User: The surface this binder covers is a patch of helices and neighbouring loops on an HxlR family transcriptional regulator from Actinomycetes. The binder is an 88-residue minibinder.

Target sequence: MATPKLVDSTCSIARSLGVLGERWTFLILREALTGKTRFAQFRDALRIAPDVLTARLATLVEYGVLTREPYQEPGSRPRDAYHLTDAGRELDIALGALQQWGDRYLPRPEGPTVERRTRTDDRPVHVGYVDGSGREVPLDDVAANRTAAYPVD

Starting binder: SEADEEAIRRVRANIRGLAELMDEGDVTEEDLEYARRRIAELAEESSYGKALRQLVRNLKKDPEGTVDQLKDADFEELAELVEEIGAQ

Predicted starting complex, target first:
């Protein structure tokens, strides 16, 4: 369950961690992005304890990352499926940033297990900063500046 | 109390996790034993001790019936049901 303190922060990173900052959350999102929708699919893919999975899925539904939708196939019991929202799908960029950092700084001898490439022409892509013209900006040239919304003392 | 609220949240998570697995036909004895152990631990940590130990016994005796009884309760409803179990 997300902590109410973080989700009320003036800091957007802190609010995001109130939803996403639990141990399993990005791994659940990784599985959802590969098409998993059912509770047992997540449990089996991650070997995650059911009470932990329940709590994490509930937080993701509460904050609009997933929806919980009933469905029933003919001849089967009713079940729930968990589907990514548009807000949830946008977190693929955050997963990509985590993966490229992990590949670079925590490498395995076998190399990366996943590559991101364009669907249209199979070109490799990575996560980076782009300016208003769509050009990638080197990290050394990116400044994080306060706005008028920053708390004053 | 905050410990009591946390106990109810965790009981709810255990019951709903079992319900999800039962609905898919995938619940195992290991899942049931895990849930009973987690709830027994919560009995040691909260003022619901008697009620939660009874819930563990109910889960051992009739896991599907117990889950069906509790699975749709929200936080407030589950707290009331737990208190009713402890009052018997």
């Amino acid at each position: 369950m997300a902590t109410p303190k973080l989700v009320d922060s003036t800091c957007s990173i802190a609010r995001s961690l109130g939803v996403l900052g639990e141990r399993w959350t990005f791994l659940i999102l990784r599985e959802a992005l590969t098409g998993k929708t059912r509770f047992a699919q997540f449990r089996d893919a991650l070997r995650i304890a059911p009470d932990v999975l329940t709590a994490r899925l509930a937080t993701l539904v509460e904050y609009g990352v997933l929806t919980r939708e009933p469905y029933q196939e003919p001849g089967s019991r009713p079940r729930d499926a968990y589907h990514l929202t548009d807000a949830g799908r946008e977190l693929d960029i955050a997963l990509g940033a985590l993966q490229q950092w992990g590949d670079r700084y925590l490498p395995r001898p076998e190399g990366p297990t996943v590559e991101r490439r364009t669907r249209t022409d199979d070109r490799p892509v990575h996560v980076g900063y782009v300016d208003g013209s769509g050009r990638e900006v080197p990290l050394d040239d990116v400044a994080a500046n306060r706005t008028a919304a920053y708390p004053v003392d | 109390s905050e410990a009591d609220e946390e106990a109810i949240r965790r009981v709810r998570a255990n019951i709903r996790g079992l319900a999800e697995l039962m609905d898919e036909g995938d619940v195992t004895e290991e899942d049931l034993e895990y849930a009973r152990r987690r709830i027994a631990e919560l009995a040691e940590e909260s003022s619901y001790g008697k009620a939660l130990r009874q819930l563990v016994r109910n889960l051992k005796k009739d896991p599907e019936g117990t889950v069906d009884q509790l699975k749709d309760a929200d936080f407030e409803e589950l707290a009331e049901l737990v208190e009713e179990i402890g009052a018997q």

How are mutations judged?

Advisor: All structures and binding effects here are computed by a model, not measured. Each trial is compared with the baseline, the best design so far. Mutated residues are the binder's, and the partners they touch are the target's.

User: Gly17, in helix 1, makes a backbone hydrogen bond to target Thr54. Explain what phenylalanine in place of Gly17 does to binding.

Advisor: It impairs predicted binding. The ring touches Phe39, Pro50 and Asp51, but binder Ala13, Leu21 and Glu24 each lose a contact, suggesting that its bulk displaces the helix.

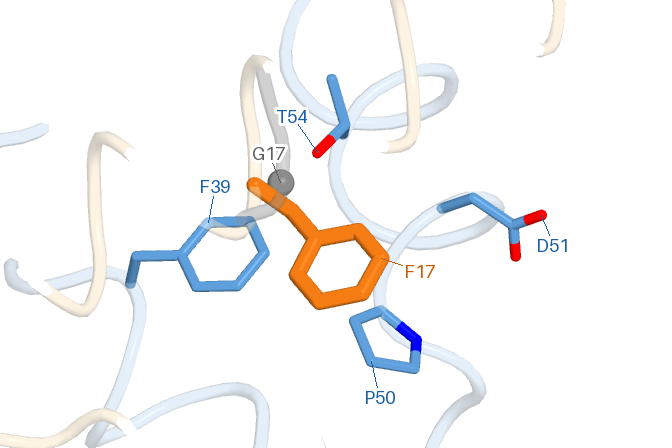
Phenylalanine in place of Gly17, with the old residue gray, the new orange, and target Phe39, Pro50, Asp51 and Thr54 blue. In every panel, a dashed line is a polar contact in that particular model; the text counts only contacts that most of the models share.

User: Leu21, in helix 1, nestles among Phe39, Ala40, Arg43 and Pro50. Does serine in place of Leu21 bring stronger binding?

Advisor: No, predicted binding weakens greatly, and no reliable complex emerges. Small, polar serine probably cannot fill this largely nonpolar site.

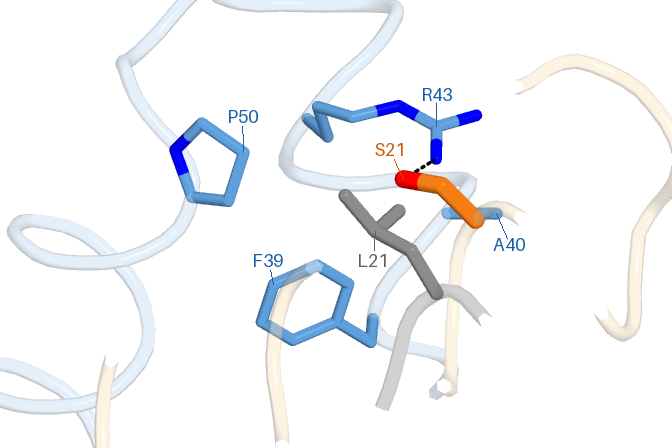
Serine in place of Leu21, with target Phe39, Ala40, Arg43 and Pro50.

User: In helix 1, Ala13 touches Asp51 and Thr54. Glu20 touches Phe39, pairs with Arg68, hydrogen-bonds to Tyr82 and lies near Asp80. What follows from lysine in place of Ala13 with aspartate in place of Glu20?

Advisor: Decline, predicted to be steep. The binder's placement becomes uncertain, and either mutation could be responsible.

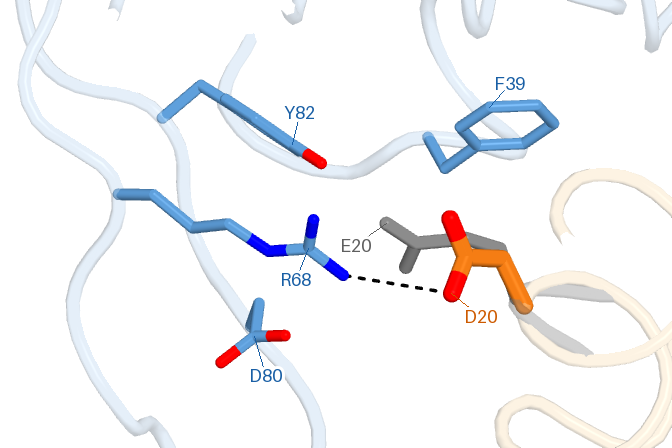
Aspartate in place of Glu20, with target Phe39, Arg68, Asp80 and Tyr82.

User: Asn14, in helix 1, rests against Asp51. With isoleucine in place of Asn14 and alanine in place of the well-packed Leu21, is binding going to be worse?

Advisor: Yes, far worse in the prediction, with no dependable arrangement. As with serine, shortening Leu21 is a likely cause, though it is not isolated here.

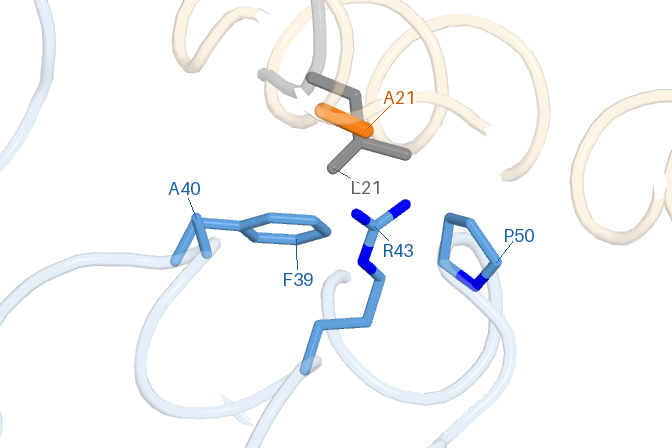
Alanine in place of Leu21, with target Phe39, Ala40, Arg43 and Pro50.

User: True or false: tryptophan in place of Glu20, the partner of Arg68 and Tyr82, makes a weaker binder.

Advisor: True, it is predicted to become much weaker. The model cannot place it confidently, perhaps because the large ring lacks room.

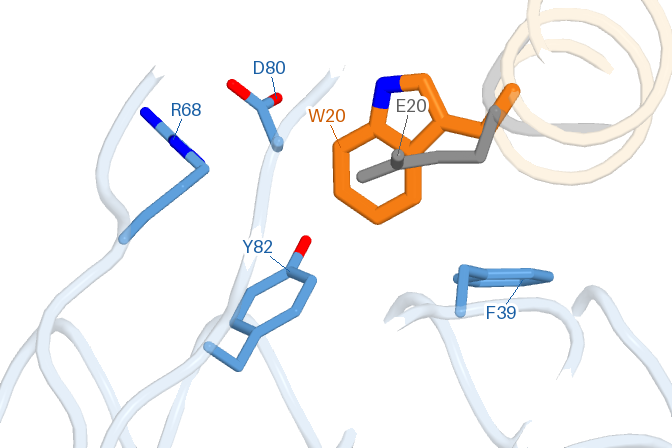
Tryptophan in place of Glu20, with target Phe39, Arg68, Asp80 and Tyr82.

User: Arg16, in helix 1, lies near a like charge, Arg68, as Glu20 does with Asp80. Identify the impact of leucine in place of Arg16 with alanine in place of Glu20.

Advisor: Predicted binding strength increases, and this becomes the baseline. Leu16 lies against Thr54, while Ala20 keeps only the Phe39 contact. Relieving repulsion may outweigh the lost salt bridge and hydrogen bond, but neither mutation can be credited alone.

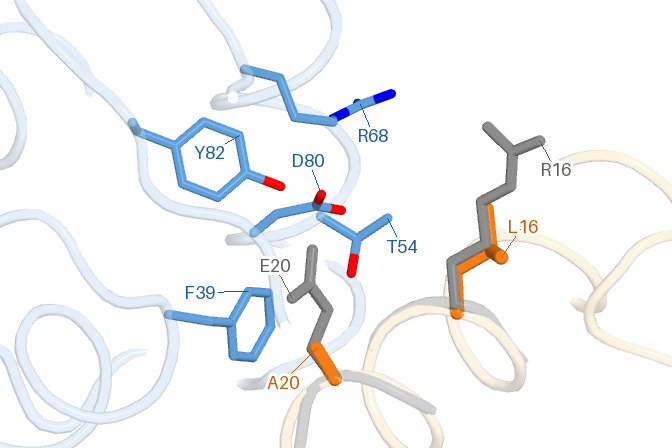
Leucine in place of Arg16 and alanine in place of Glu20, with target Phe39, Thr54, Arg68 and Asp80.

User: Ala13 and Gly17 now both make backbone hydrogen bonds to Thr54. Explain what serine in place of Ala13 with leucine in place of Gly17 does.

Advisor: The pair severely impairs modelled binding, leaving no trustworthy complex. Crowding at position 17 would fit the phenylalanine trial, although serine may contribute.

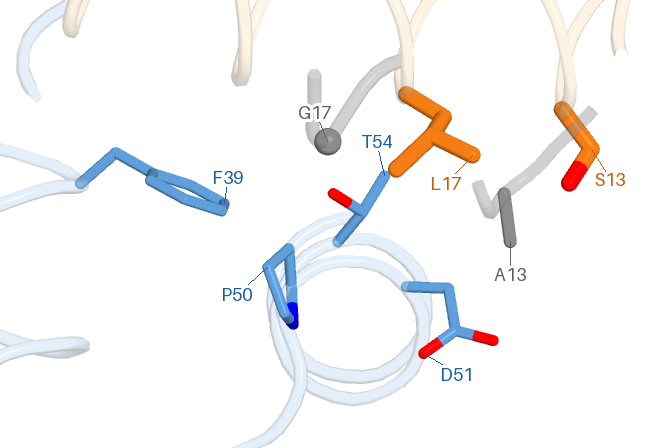
Serine in place of Ala13 and leucine in place of Gly17, with target Phe39, Pro50, Asp51 and Thr54.

User: Glu24, in helix 1, hydrogen-bonds to the backbone of Phe39 and Ala40, touches Arg79 and pairs with target Arg38. Asp31, in helix 2, pairs with Arg43. Does lysine in place of Glu24 with glutamate in place of Asp31 strengthen binding?

Advisor: No, predicted binding weakens. Glu31 keeps the Arg43 bridge and touches Pro50, while Lys24 pairs with Glu73 instead. Lysine cannot accept backbone hydrogen bonds, a plausible cost.

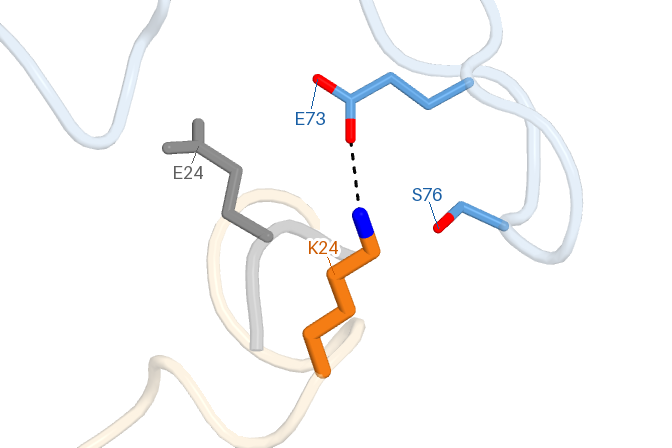
Lysine in place of Glu24, with the old binder laid onto the new pose and target Glu73 and Ser76 drawn.

User: Tyr34, in helix 2, covers Ala49, Pro50 and Asp51, hydrogen-bonding to the last. Give a verdict on lysine in place of Tyr34 with tryptophan in place of the backbone-bonding Glu24.

Advisor: Decline, a large predicted one. Trp24 touches target Arg38, Tyr71 and Arg79 and bonds to Asp80's backbone, but Lys34 only grazes Arg47, and binder Leu21 loses Arg43 and Pro50. The new contacts apparently cannot replace the old.

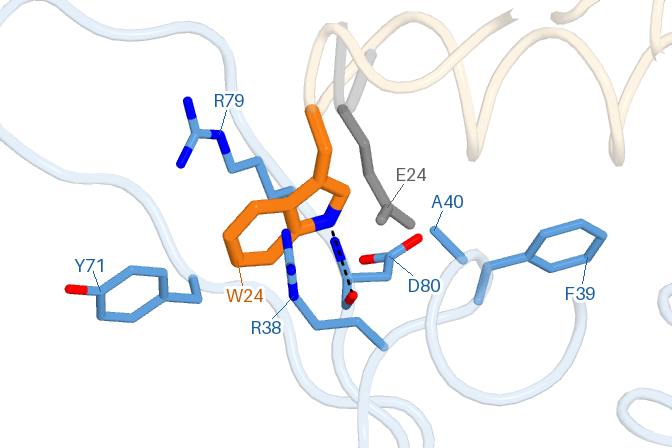
Tryptophan in place of Glu24, with target Arg38, Tyr71, Arg79 and Asp80.

User: Glu6, in helix 1, has no steady partner, while Ala13 meets Asp51 and Thr54. Will aspartate in place of Glu6 with leucine in place of Ala13 make binding worse?

Advisor: No, it is predicted to be better, and both join the baseline. Leu13 touches Asp51, Thr54 and now Ala55. Broader packing is the likely reason, since Asp6 makes no lasting contact, but the effects are not separated.

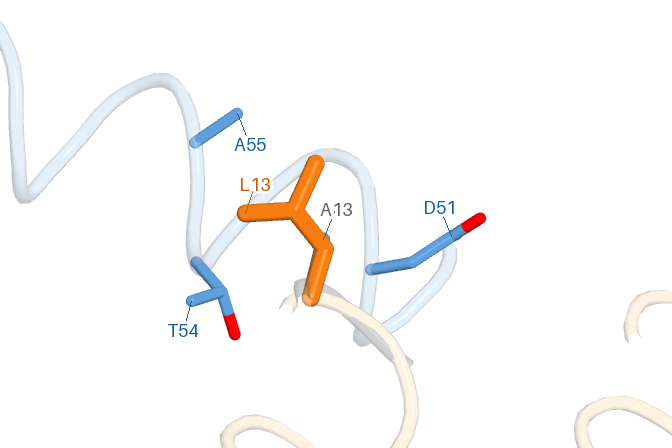
Leucine in place of Ala13, with target Asp51, Thr54 and Ala55.

User: Glu24 still holds the target backbone, and Asp31 pairs with Arg43. True or false: lysine in place of Glu24 with phenylalanine in place of Asp31 weakens binding.

Advisor: True, predicted binding becomes far weaker, with no reliable placement. Removing two acids probably suits this arginine-rich surface poorly.

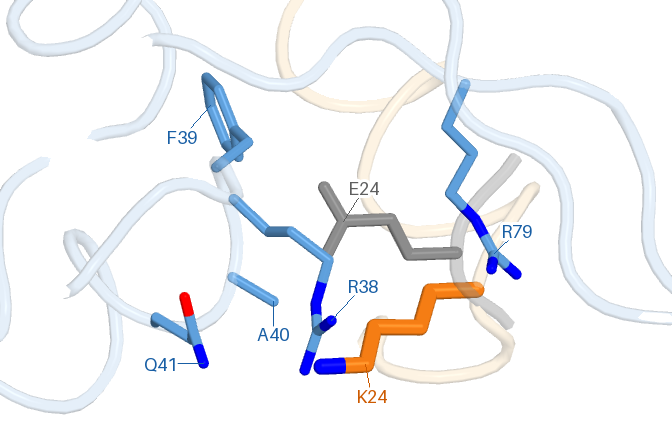
Lysine in place of Glu24, with target Arg38, Phe39, Ala40 and Arg79.

User: Glu30, in helix 2, has no persistent target contact. Identify the impact of lysine in place of Glu30.

Advisor: Computed binding strength is essentially unaffected, so the baseline stays. Lys30 also lacks a partner, which probably explains the tolerance. Elsewhere, binder Asp68 gains a salt bridge to Arg77.

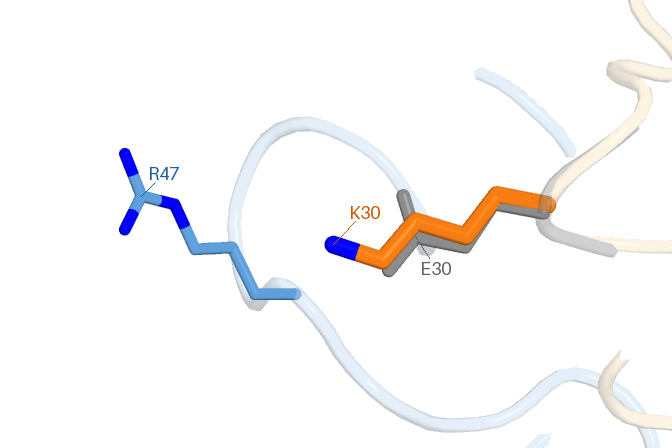
Lysine in place of Glu30, with target Arg47.

User: Asp26, in a loop, pairs with target Arg38, touches Ala40 and makes a backbone hydrogen bond to Arg43. Explain what leucine in place of Asp26 does alongside aspartate in place of Leu21, in the site beside Phe39.

Advisor: Together they sharply impair predicted binding, and the complex becomes uncertain. Burying a charge at position 21 is probably costly, whatever the loop mutation adds.

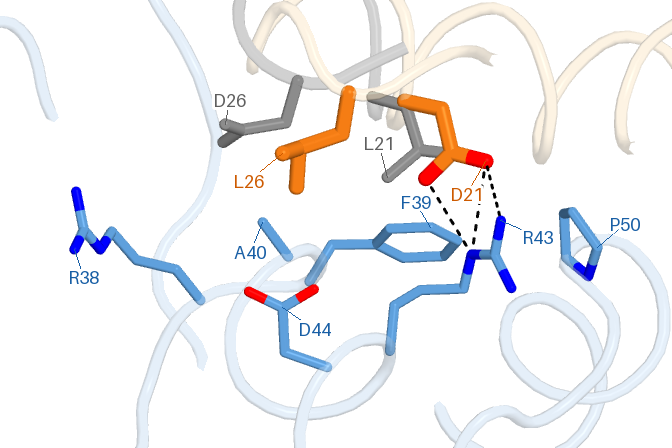
Aspartate in place of Leu21 and leucine in place of Asp26, with target Arg38, Phe39, Ala40 and Arg43.

User: Leu16 rests on Thr54, and Leu21 fills its usual site. Does arginine in place of Leu16 with phenylalanine in place of Leu21 bring stronger binding?

Advisor: No, modelled binding weakens drastically, without a convincing arrangement. Arginine may restore repulsion with Arg68, and phenylalanine may fit poorly despite being nonpolar.

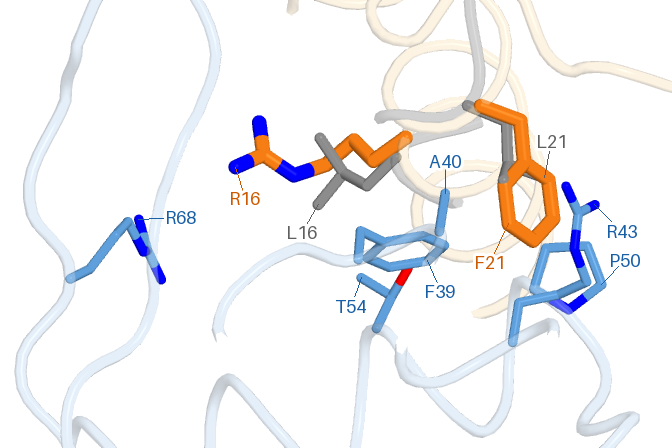
Arginine in place of Leu16 and phenylalanine in place of Leu21, with target Phe39, Pro50, Thr54 and Arg68.

User: Asn14 touches Asp51, while Glu29, in helix 2, has no regular partner. What comes of alanine in place of Asn14 with aspartate in place of Glu29?

Advisor: Little, as predicted binding is about the same, and the baseline stays. Ala14 only brushes Asp51 and Asp29 remains unengaged, suggesting neither original side chain is essential.

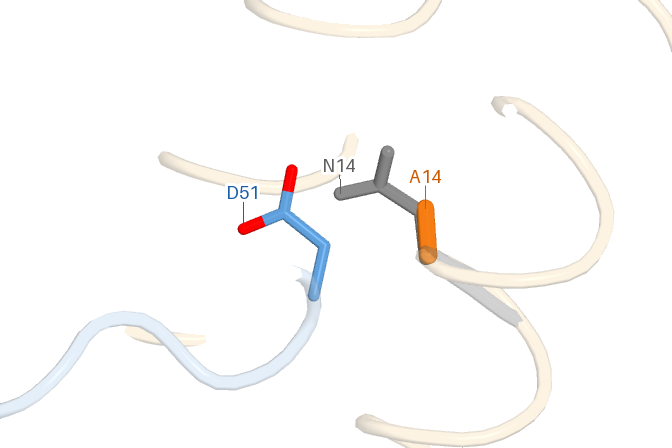
Alanine in place of Asn14, with target Asp51.

User: Asp23, in helix 1, pairs with Arg77, and Asp26 with target Arg38. Will leucine in place of Asp23 with isoleucine in place of Asp26 make binding worse?

Advisor: Yes, worse by prediction. Leu23 touches Arg77 and Arg79, and Ile26 touches Ala40, but both salt bridges vanish. Binder Glu24 trades its backbone hydrogen bonds for a bridge to Arg79, and binder Leu21 loses Ala40. Nonpolar packing seems a poor substitute here.

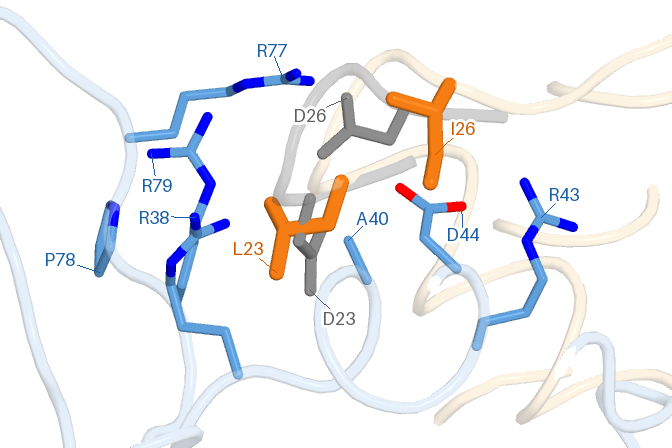
Leucine in place of Asp23 and isoleucine in place of Asp26, with target Arg38, Ala40, Arg77 and Arg79.

User: The binder's own Arg38, in helix 2, pairs with Asp51. True or false: methionine in place of Arg38 weakens binding.

Advisor: False; predicted binding barely shifts, and the baseline stays. Met38 hardly reaches Asp51, while binder Asp68 pairs with Arg77. The original bridge appears dispensable.

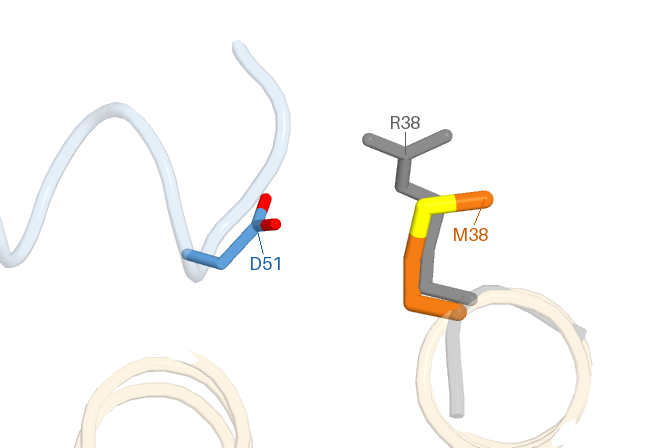
Methionine in place of binder Arg38, with target Asp51.

User: Identify the impact of glutamate in place of Asp26, the loop residue contacting target Arg38, Ala40 and Arg43.

Advisor: Predicted binding strength increases, giving a new baseline. Glu26 keeps the Ala40 and Arg43 contacts but loses the salt bridge and approaches negatively charged Asp44. Binder Glu24 loses its packing against Ala40. Binder Asp68 pairs with Arg77, but that also happens in neutral trials, so the contacts do not explain the gain.

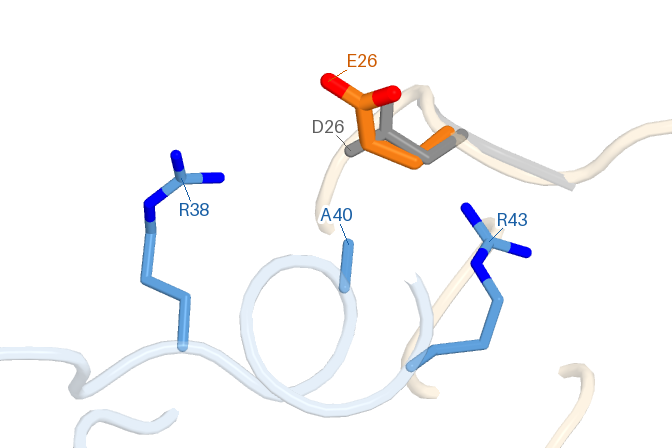
Glutamate in place of Asp26, with target Arg38, Ala40 and Arg43.

User: Which design is best overall?

Advisor: The one carrying Asp6, Leu13, Leu16, Ala20 and Glu26. It is predicted to bind far better than the start, with a confidently modelled interface.

Final binder: SEADEDAIRRVRLNILGLAALMDEGEVTEEDLEYARRRIAELAEESSYGKALRQLVRNLKKDPEGTVDQLKDADFEELAELVEEIGAQ

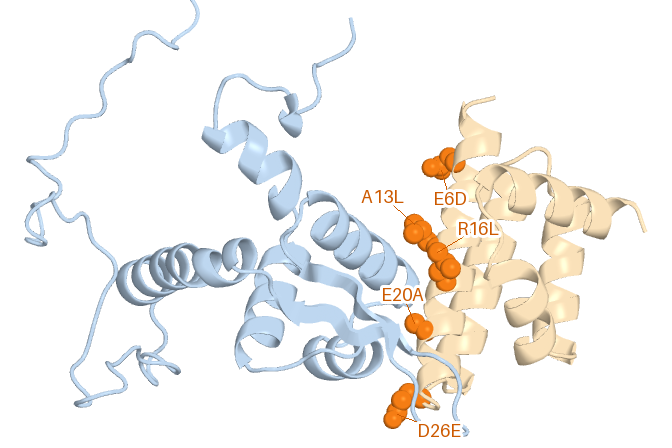
The final complex, with the target pale blue, the binder pale orange and side chains that differ from the start as orange spheres.

User: What does this target want from a binder?

Advisor: The predictions favor a closely fitted, nonpolar face on helix 1. Binder Leu21 sits among target Phe39, Ala40, Arg43 and Pro50, leucines at 13 and 16 cover target Thr54, and glycine at 17 and alanine at 20 keep the face compact.

Around that face they favor acids: Asp23 for target Arg77, Glu24 for the backbone of target Phe39 and Ala40, Asp31 for target Arg43, and glutamate at 26. They also favor keeping Tyr34 over target Pro50 and Asp51, though many of these preferences rest on paired mutations. Binder positions 14, 29, 30 and 38 tolerate some change.

The predictions argue against bulk at 17 or 20, replacing Leu21, positive charge near target Arg68, and stripping acids from the edge that faces the target's arginines.